User: The target is an ester cyclase from Mycobacteriaceae, and the sequence may be only one domain of it. The binder is a nanobody.
Target sequence: MASTRAELEDLYRRYLNACNDHDIDRMSTFYSGAIRVNDSPMPPGAVAEQFAPIFAAFPDWRWEVRGLAIDGDLISLRFEVGGTHLGTFAGVPGTNRRVSIPEFTIYRVEDQLFADVWDLSDMTSLLAQISH
Starting nanobody: QVQLVESGGGLVRTGGSLRLSCAASGSIASEFIVKWYRQAPGLQREWIATIYRKYPPEYASSVEGRFTGSRENEETVYLYLNNLEPEDTAVYYCEVFLALFQLSYWGQGTQVTVSS

Computed backbone of the complex, before any changes:
Amino acid sequence: MASTRAELEDLYRRYLNACNDHDIDRMSTFYSGAIRVNDSPMPPGAVAEQFAPIFAAFPDWRWEVRGLAIDGDLISLRFEVGGTHLGTFAGVPGTNRRVSIPEFTIYRVEDQLFADVWDLSDMTSLLAQISH
Amino acid sequence: QVQLVESGGGLVRTGGSLRLSCAASGSIASEFIVKWYRQAPGLQREWIATIYRKYPPEYASSVEGRFTGSRENEETVYLYLNNLEPEDTAVYYCEVFLALFQLSYWGQGTQVTVSS
């Protein structure tokens, strides 16, 4: 049964809250067992666990929604994301700098779970901001 | 700047074992997902293993049961190659993924040669 727009908005709000709480276990409950990330299959627990290095290095990392569009079973997000560089990330010890980068994500929803995630964030800019 | 070094290759007889290492500057390999690939002469690069941070490794069917990946310390990810066959002869590469597969870094590879 296809989800309504309101159901998709609620699903995403609950997921975003888990992300901004840095709750990796709760984030994983939103992923389909057959989830693909950027077209590559990956176990849900492993998908969620990939966030651990960012949360450790930037304890205040936060997704700020700048745009949201829903069309059919797709949820499209434009974010501003960032935090304070307090821990080691990509081999760079904490610099105390604030960083901010854009991120775009498209989710395909099936049975109230994310079945595909297409994500692009400006990690090149992030690395530049902490590498001065 | 992230730099990767694979090591541990060499010449070994059929049935032998080797331990490959993937080390990155600043403990980067231990923080992120590491994938192992190999490329035999004249063939396409083949995925053989994915070593997650806190999730069990995944292996290609061609090596499952013989190869084991592990994170034994903060700096290095290992790939243990056991019961090697001549068909395992290849250059072995590690790839380190930063944040959800958006950026990755590759090493230059380490040669494994298995003699009859």
What does the site look like, and how far can the results be trusted?

Model: The site combines helices, strands and loops. Nonpolar target residues such as Pro43, Ala46, Phe89, Ala90 and Met123 lie alongside polar Gln50 and acidic Glu49. All three CDRs of the starting nanobody reach it. Numbering runs sequentially along each chain, not by an antibody scheme. Structures and outcomes alike are computed; nothing here has been tested in the laboratory.

User: Take Tyr55→Asn first. Tyr55 is in CDR2. What does the edit do?

Model: Predicted affinity is essentially unchanged, so the starting design remains the parent sequence. Tyr55 rests against the target's Pro43, Gly45 and Ala46. Asn55 keeps only Ala46, but its side chain hydrogen-bonds to that residue's backbone, and the binder's Lys54 gains a salt bridge with target Glu49. The new polar contacts may offset the lost packing.

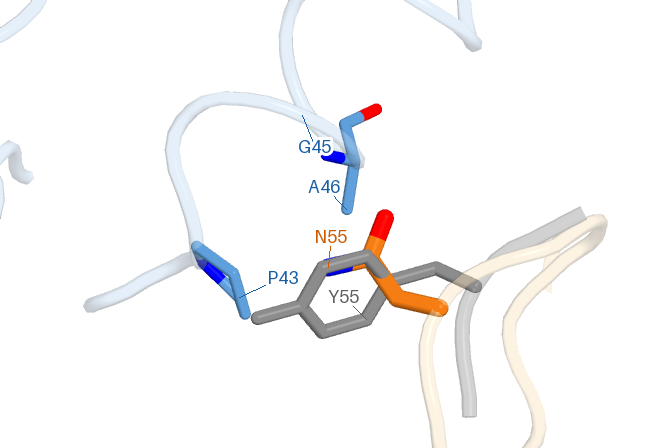
Tyr55→Asn, with the old side chain in gray, the new one in orange and the target's Pro43, Gly45 and Ala46 in blue. In every panel, a dashed line is a polar contact in that particular model; the discussion ignores those that don't recur across predictions.

User: Next is Phe97→Ser, at the start of CDR3, again on the starting design. Does it matter?

Model: Yes: this candidate outperforms the starting design in silico and becomes the parent sequence. Neither Phe97 nor Ser97 has a steady target contact, so any benefit must be indirect. Nearby, Leu98 reaches the target's Gln50, Ala99 makes a backbone hydrogen bond to Gln50, and Phe101 trades Met42 for Phe51. Binder residues Arg53 and Glu58 lose contacts with target Pro53 and Pro43. The smaller Ser may let CDR3 settle differently, but the contacts don't prove it.

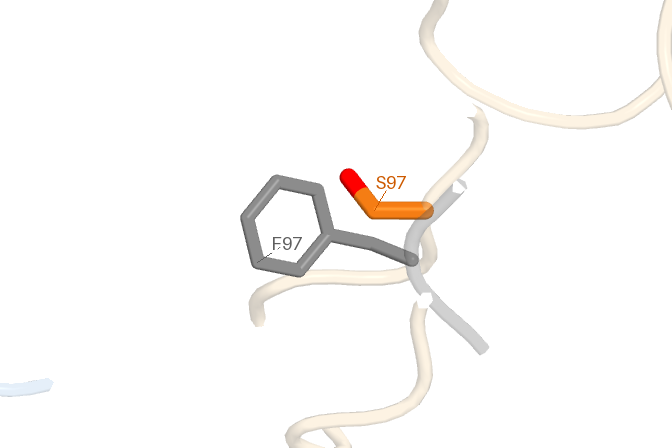
Phe97→Ser, with no target residue close enough to be drawn.

User: With Ser97 in place, what about Leu103→Asn, near the end of CDR3?

Model: It underperforms in silico, and the parent sequence stays. Leu103 packs against the target's Phe89. Asn103 instead touches Met123 and hydrogen-bonds through its side chain to the backbone of Ser121. The modelled pose shifts too: Leu98 loses Gln50 and Phe101 loses Ile54, while Arg53 gains target Pro53 and Gln102 gains Leu120. A polar side chain is probably a poor substitute for a nonpolar one beside Phe89.

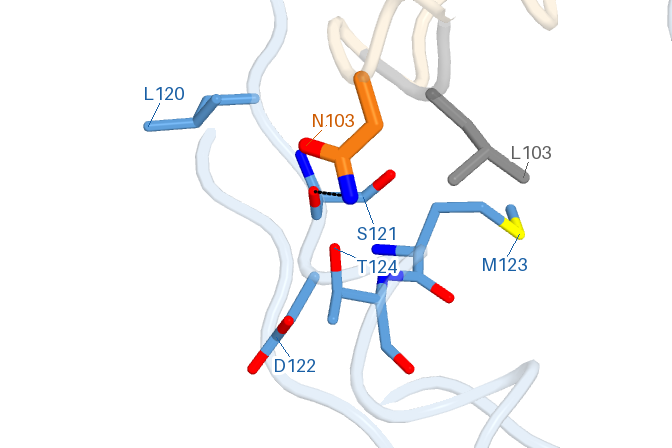
Leu103→Asn, with the old binder laid onto the new pose, near the target's Leu120, Ser121, Asp122, Met123 and Thr124.

User: Back to CDR2, then. What does Tyr55→Phe do to the parent sequence?

Model: Predicted affinity barely moves, and the edit is not carried forward. Tyr55 now packs on the target's Gly45 and Ala46; Phe55 packs on Pro43 instead. The two side chains differ only by a hydroxyl, which has no hydrogen bond to the target in the model, so its removal plausibly costs little.

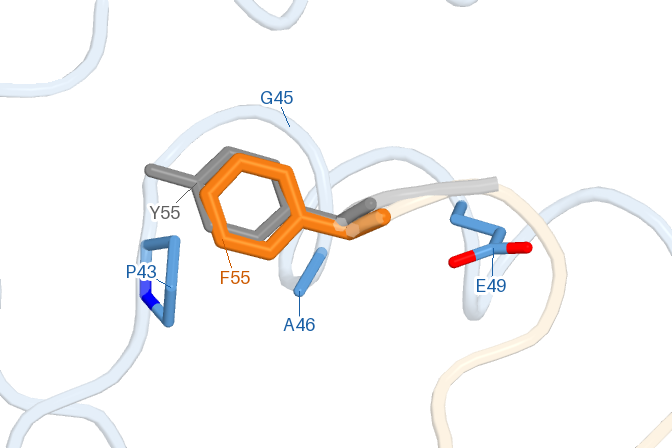
Tyr55→Phe, beside the target's Pro43, Gly45, Ala46 and Glu49.

User: And Phe32→Leu, in CDR1?

Model: Predicted affinity is lower, so Phe32 stays. Phe32 packs on the target's Pro53, whereas Leu32 only grazes it. Elsewhere, Leu100 loses Gln50 and Leu103 loses Phe89, though Glu58 gains Pro43. The likely reason is that Leu is smaller and lacks the flat aromatic ring that covers the proline.

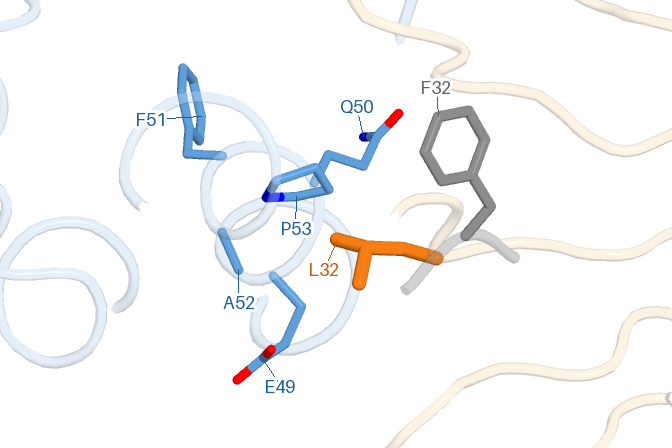
Phe32→Leu, near the target's Glu49, Gln50, Phe51, Ala52 and Pro53.

User: Now a combined candidate, Arg53→Gly/Leu98→Met/Leu103→Lys, spanning CDR2 and CDR3. How does it fare?

Model: It underperforms the parent sequence and is dropped. Arg53's salt bridge with the target's Glu49 vanishes, and Gly53 has no steady contact. Leu98 packs on Gln50, Pro53 and Phe89, but Met98 moves to Met123. Leu103 loses Phe89, and Lys103 finds no steady partner. The pose shifts, costing Ile28's contact with Ala90, Tyr52's with Pro43 and Ala99's backbone hydrogen bond to Gln50. Glu31 gains Phe89 and a side-chain hydrogen bond to Ala90's backbone, and Glu58 gains Pro43. Lost charge pairing and lost nonpolar packing may both contribute, but this candidate cannot separate them.

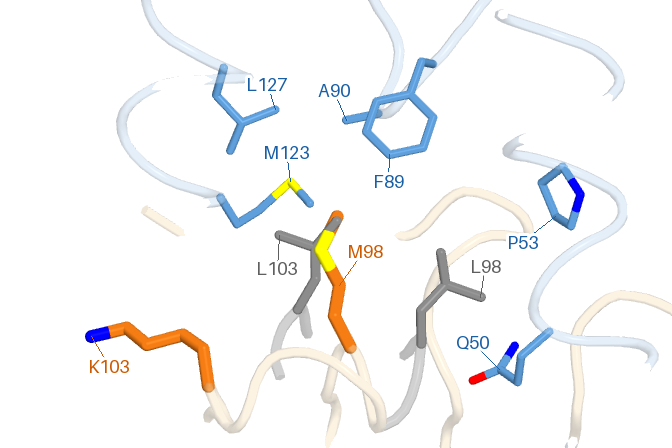
Leu98→Met and Leu103→Lys, near the target's Gln50, Pro53, Phe89, Ala90, Met123 and Leu127.

User: What about Ile33→Thr, a smaller and more polar side chain in CDR1?

Model: Predicted affinity is about level with the parent sequence, which is kept. Ile33 packs on the target's Met42 and Gln50, while Thr33 has no steady contact. That loss would suggest a penalty, and the contacts do not explain why none is predicted.

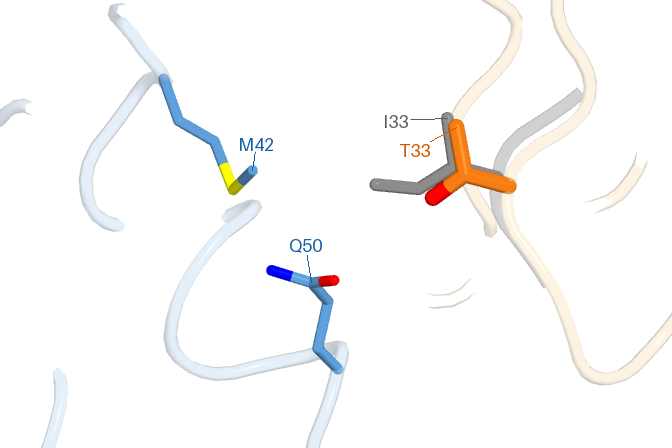
Ile33→Thr, near the target's Met42 and Gln50.

User: Tyr52 sits in CDR2. What happens with Tyr52→Arg?

Model: Predicted affinity is much lower, and the edit is rejected. Tyr52 packs on the target's Pro43 and Ala46. Arg52 brushes past Pro41, Met42, Pro43 and Ala46 without settling on any. Ile28 loses Ala90, Arg53 loses its salt bridge with Glu49, and Glu31 comes near Glu49, a like charge. Tyr55 does gain a side-chain hydrogen bond to Ala46's backbone. A long charged chain seems a poor replacement for an aromatic ring on this nonpolar patch.

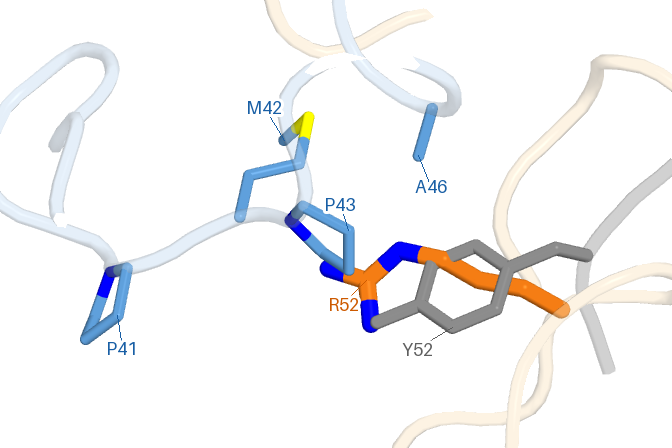
Tyr52→Arg, near the target's Pro41, Met42, Pro43 and Ala46.

User: Would a ring-bearing alternative, Tyr52→His, behave differently?

Model: It still underperforms, though the predicted drop is plain rather than large. The parent sequence stands. His52 loses Pro43 and only grazes the target's Ala46. Its ring is smaller and more polar than tyrosine's, which probably leaves the patch less well covered.

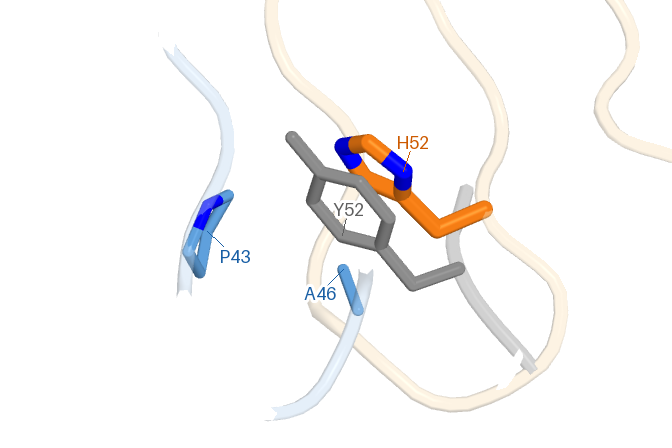
Tyr52→His, near the target's Pro43 and Ala46.

User: Ile28→Tyr puts a larger side chain in CDR1. Is that useful?

Model: No, predicted affinity falls and Ile28 is retained. Ile28 packs on the target's Ala90; Tyr28 sits against Thr88 and Gly91 instead. Tyr's extra bulk may prevent it from taking Ile's place at Ala90, although the exchange of contacts alone doesn't settle the matter.

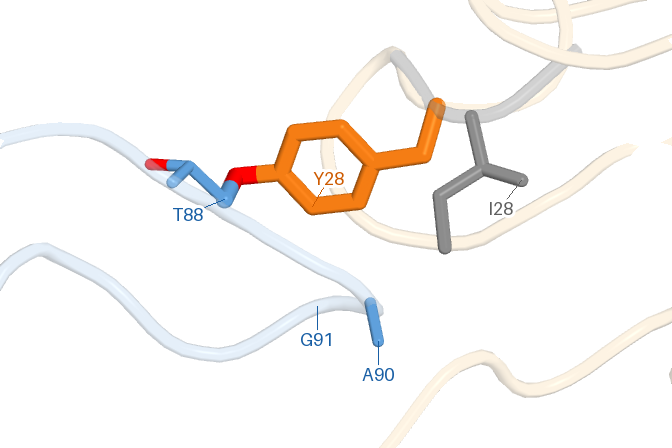
Ile28→Tyr, near the target's Thr88, Ala90 and Gly91.

User: Try Leu98→Met in CDR3 by itself, then. What is the result?

Model: It performs on a par with the parent sequence, which remains in place. Met98 keeps the target's Pro53 and Phe89 but releases Gln50. Glu31 gains Phe89 and side-chain hydrogen bonds to the backbones of Ala90 and Gly91. Both side chains are nonpolar and similar in size, which fits the small effect. It also suggests that Met98 alone does not account for the earlier triple edit's decline.

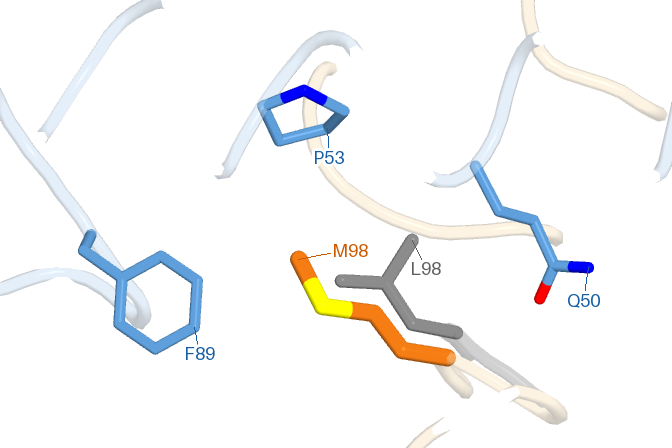
Leu98→Met, near the target's Gln50, Pro53 and Phe89.

User: Next door is Ala99→Pro. What does proline do there?

Model: This candidate outperforms in silico and becomes the new parent sequence. Ala99's backbone hydrogen bond to the target's Gln50 gives way to one from Pro99's backbone to Asn38, and Pro99 also packs on Met42. Leu100 gains a backbone hydrogen bond to Asn38 and contact with Asp119 but loses packing on Gln50, which Phe101 picks up. Arg53's salt bridge with Glu49 and Leu98's contact with Phe89 disappear. Proline's larger nonpolar surface probably helps at Met42.

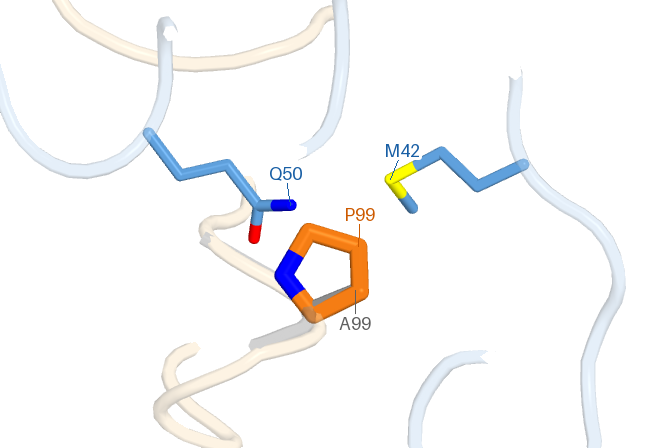
Ala99→Pro, near the target's Met42 and Gln50.

User: On this Pro99 parent, consider Tyr52→Phe/Arg53→Val/Leu103→Trp. How does the set compare?

Model: Predicted affinity is lower, so none of the three is kept. Phe52 retains Tyr52's contacts with the target's Pro43 and Ala46. Val53 keeps the backbone hydrogen bond to Glu49 and adds packing there. Trp103 holds Met123 and gains Ala90 and Leu127 but gives up Phe89. Phe32 gains Pro53 and Gln102 gains Asn38, while Leu100 loses Asp119. Trp's bulk could be a poor fit, but the edits came together and the contacts don't identify a culprit.

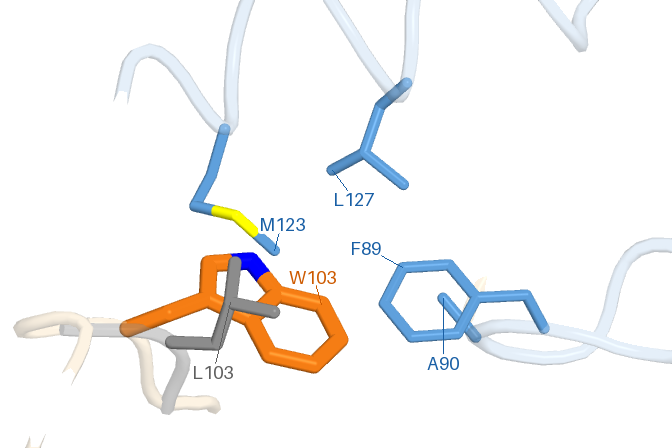
Leu103→Trp, near the target's Phe89, Ala90, Met123 and Leu127.

User: What if position 52 turns acidic, with Tyr52→Asp?

Model: Predicted affinity drops sharply, and the parent sequence stays. Asp52 loses the target's Pro43 and barely meets Ala46. Lys54 swaps its backbone hydrogen bond to Glu49 for a salt bridge, Pro99 loses its backbone hydrogen bond to Asn38, and Leu100 loses Val117. New contacts from Val2 to Ala90 and Phe32 to Pro53 evidently don't compensate. A small charged side chain cannot supply tyrosine's nonpolar cover.

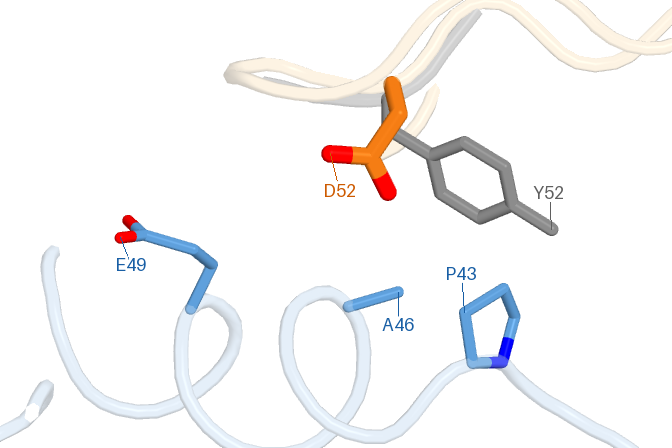
Tyr52→Asp, near the target's Pro43, Ala46 and Glu49.

User: And the opposite charge, Tyr52→Lys?

Model: It underperforms by a wide margin too, so Tyr52 remains. Lys52 also barely touches the target's Ala46 and misses Pro43. Arg53 forms a salt bridge with Glu49, Phe32 gains Pro53 and Tyr55 gains Gly45. Yet Lys54 loses its backbone hydrogen bond to Glu49, and Pro99 and Leu100 lose theirs to Asn38. With both charges faring badly, the missing aromatic packing looks more important than the sign of the charge.

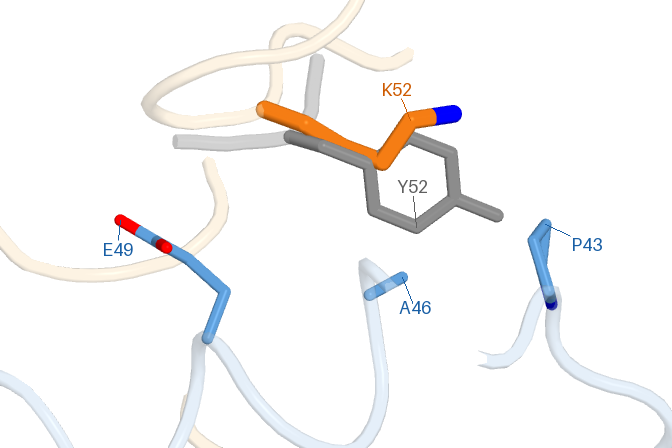
Tyr52→Lys, near the target's Pro43, Ala46 and Glu49.

User: Consider Ile28→Val/Pro99→Leu/Phe101→Gln, across CDR1 and CDR3. What is predicted?

Model: A large fall in affinity, and the parent sequence is unchanged. Ile28 packs on the target's Ala90 and Gly91, but Val28 has no steady contact. Leu99 replaces Pro99's Asn38 and Met42 contacts with packing on Phe51, Ile54 and Met123. Phe101 covers Gln50, Phe51, Ile54 and Met123; Gln101 merely skims Ser40, Met42 and Gln50. Arg53 gains a salt bridge with Glu49, which doesn't rescue the candidate. Losing a large aromatic side chain at 101 is a plausible cause, but the shares of the three edits are unresolved.

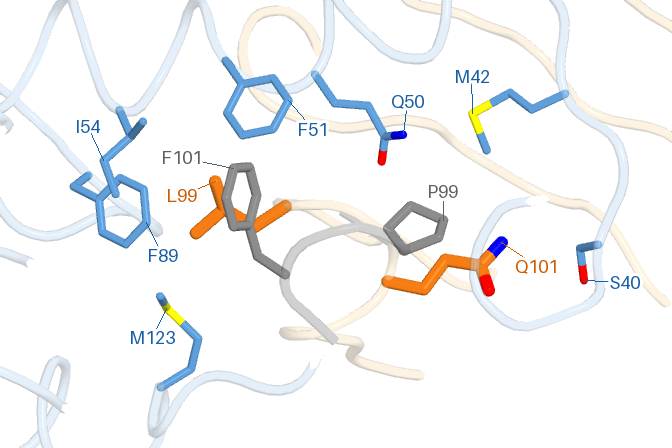
Pro99→Leu and Phe101→Gln, with the old binder laid onto the new pose, near the target's Ser40, Met42, Gln50, Phe51, Ile54, Phe89 and Met123.

User: What about Tyr52→Asn/Tyr55→Leu/Leu100→Ile, in CDR2 and CDR3?

Model: This one also falls far below the parent sequence in silico. Asn52 has no steady contact, leaving the target's Pro43 and Ala46 to Leu55, which packs on both. Ile100 keeps Val37, Phe51 and the backbone hydrogen bond to Gln50, but loses Val117, Asp119 and the backbone hydrogen bond to Asn38. The loss of Tyr52's aromatic ring is a likely contributor, though the combination cannot prove it.

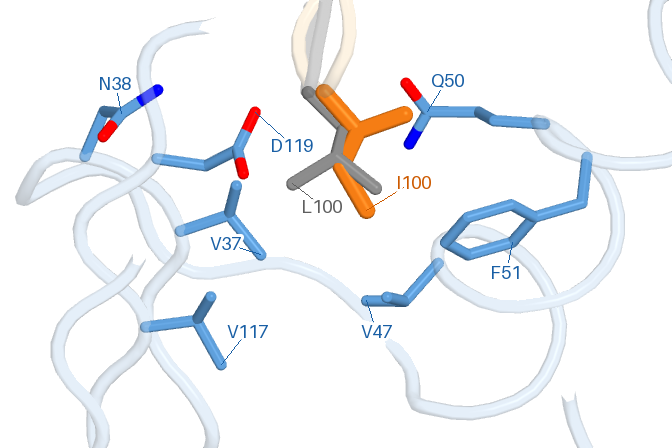
Leu100→Ile, near the target's Val37, Asn38, Val47, Gln50, Phe51, Val117 and Asp119.

User: And Glu31→Arg/Arg53→Pro/Tyr55→Asn, in CDR1 and CDR2?

Model: Predicted affinity is higher, and all three edits enter the parent sequence. Arg31 keeps Glu31's packing on the target's Pro53. The binder's Pro53 packs on Glu49 but gives up Arg53's backbone hydrogen bond to it. Asn55 trades Pro43 for a side-chain hydrogen bond to Ala46's backbone. Lys54 exchanges its backbone hydrogen bond to Glu49 for a salt bridge, while Val2 gains Ala90 and Phe32 gains Pro53. Replacing acidic Glu31 with basic Arg may suit a site containing Glu49, but credit cannot be divided among the edits.

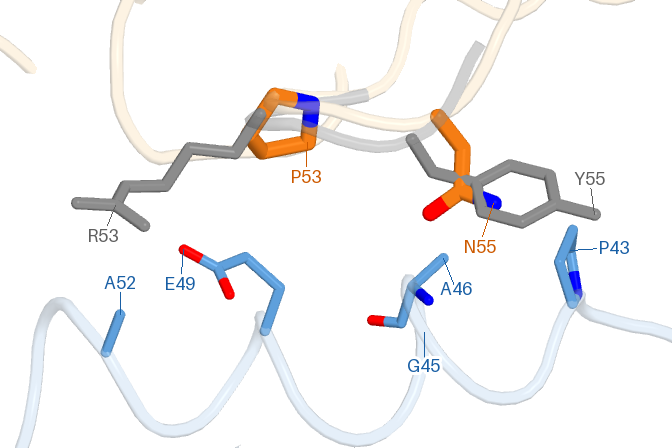
Arg53→Pro and Tyr55→Asn, near the target's Pro43, Gly45, Ala46, Glu49 and Ala52.

User: Which sequence is best overall?

Model: The last parent sequence, carrying Glu31→Arg, Arg53→Pro, Tyr55→Asn, Phe97→Ser and Ala99→Pro. Its predicted affinity is far higher than the starting design's, and its modelled interface is confident.
Final nanobody: QVQLVESGGGLVRTGGSLRLSCAASGSIASRFIVKWYRQAPGLQREWIATIYPKNPPEYASSVEGRFTGSRENEETVYLYLNNLEPEDTAVYYCEVSLPLFQLSYWGQGTQVTVSS

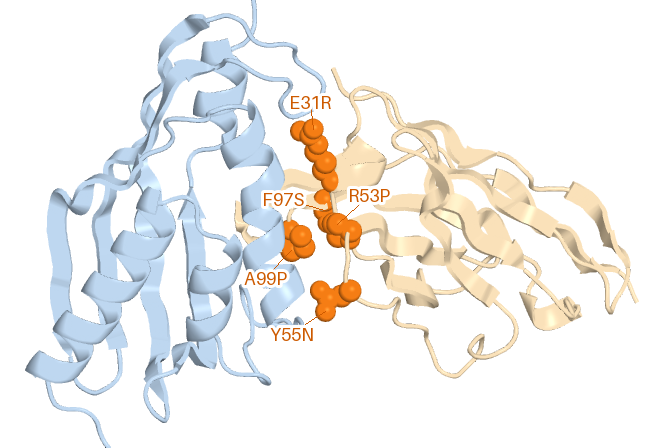
The whole final complex, with the target in pale blue, the binder in pale orange and the side chains that differ from the start as orange spheres.

User: So what does this target want from a binder?

Model: The predictions favor an aromatic side chain at 52, over the target's Pro43 and Ala46. Tyr is the best supported: Arg, His, Asp and Lys all do worse alone, while Phe keeps the contacts but was tried only in a losing combination. They also favor Phe32 against the target's Pro53, Ile28 at Ala90, and nonpolar Leu103 near Phe89 and Met123. Phe101 and Leu100 fill the central surface around Gln50 and Phe51, although their replacements were tried only in combinations.

Pro99 is favored over Ala, near Asn38 and Met42. Ser97 is favored over Phe without touching the target. Position 55 accepts Asn or Phe, 98 accepts Met, and 33 accepts Thr, each with little predicted change. Near Glu49, Lys54 can supply a positive charge; Arg31 and Pro53 belong to a favorable set, but their separate value is unknown.

What to avoid is clearest at 52: charged or small polar side chains on the Pro43 and Ala46 patch. Asn at 103 and trimming Phe32 to Leu are also disfavored. A new salt bridge or hydrogen bond elsewhere is not, in these predictions, a dependable substitute for lost nonpolar packing.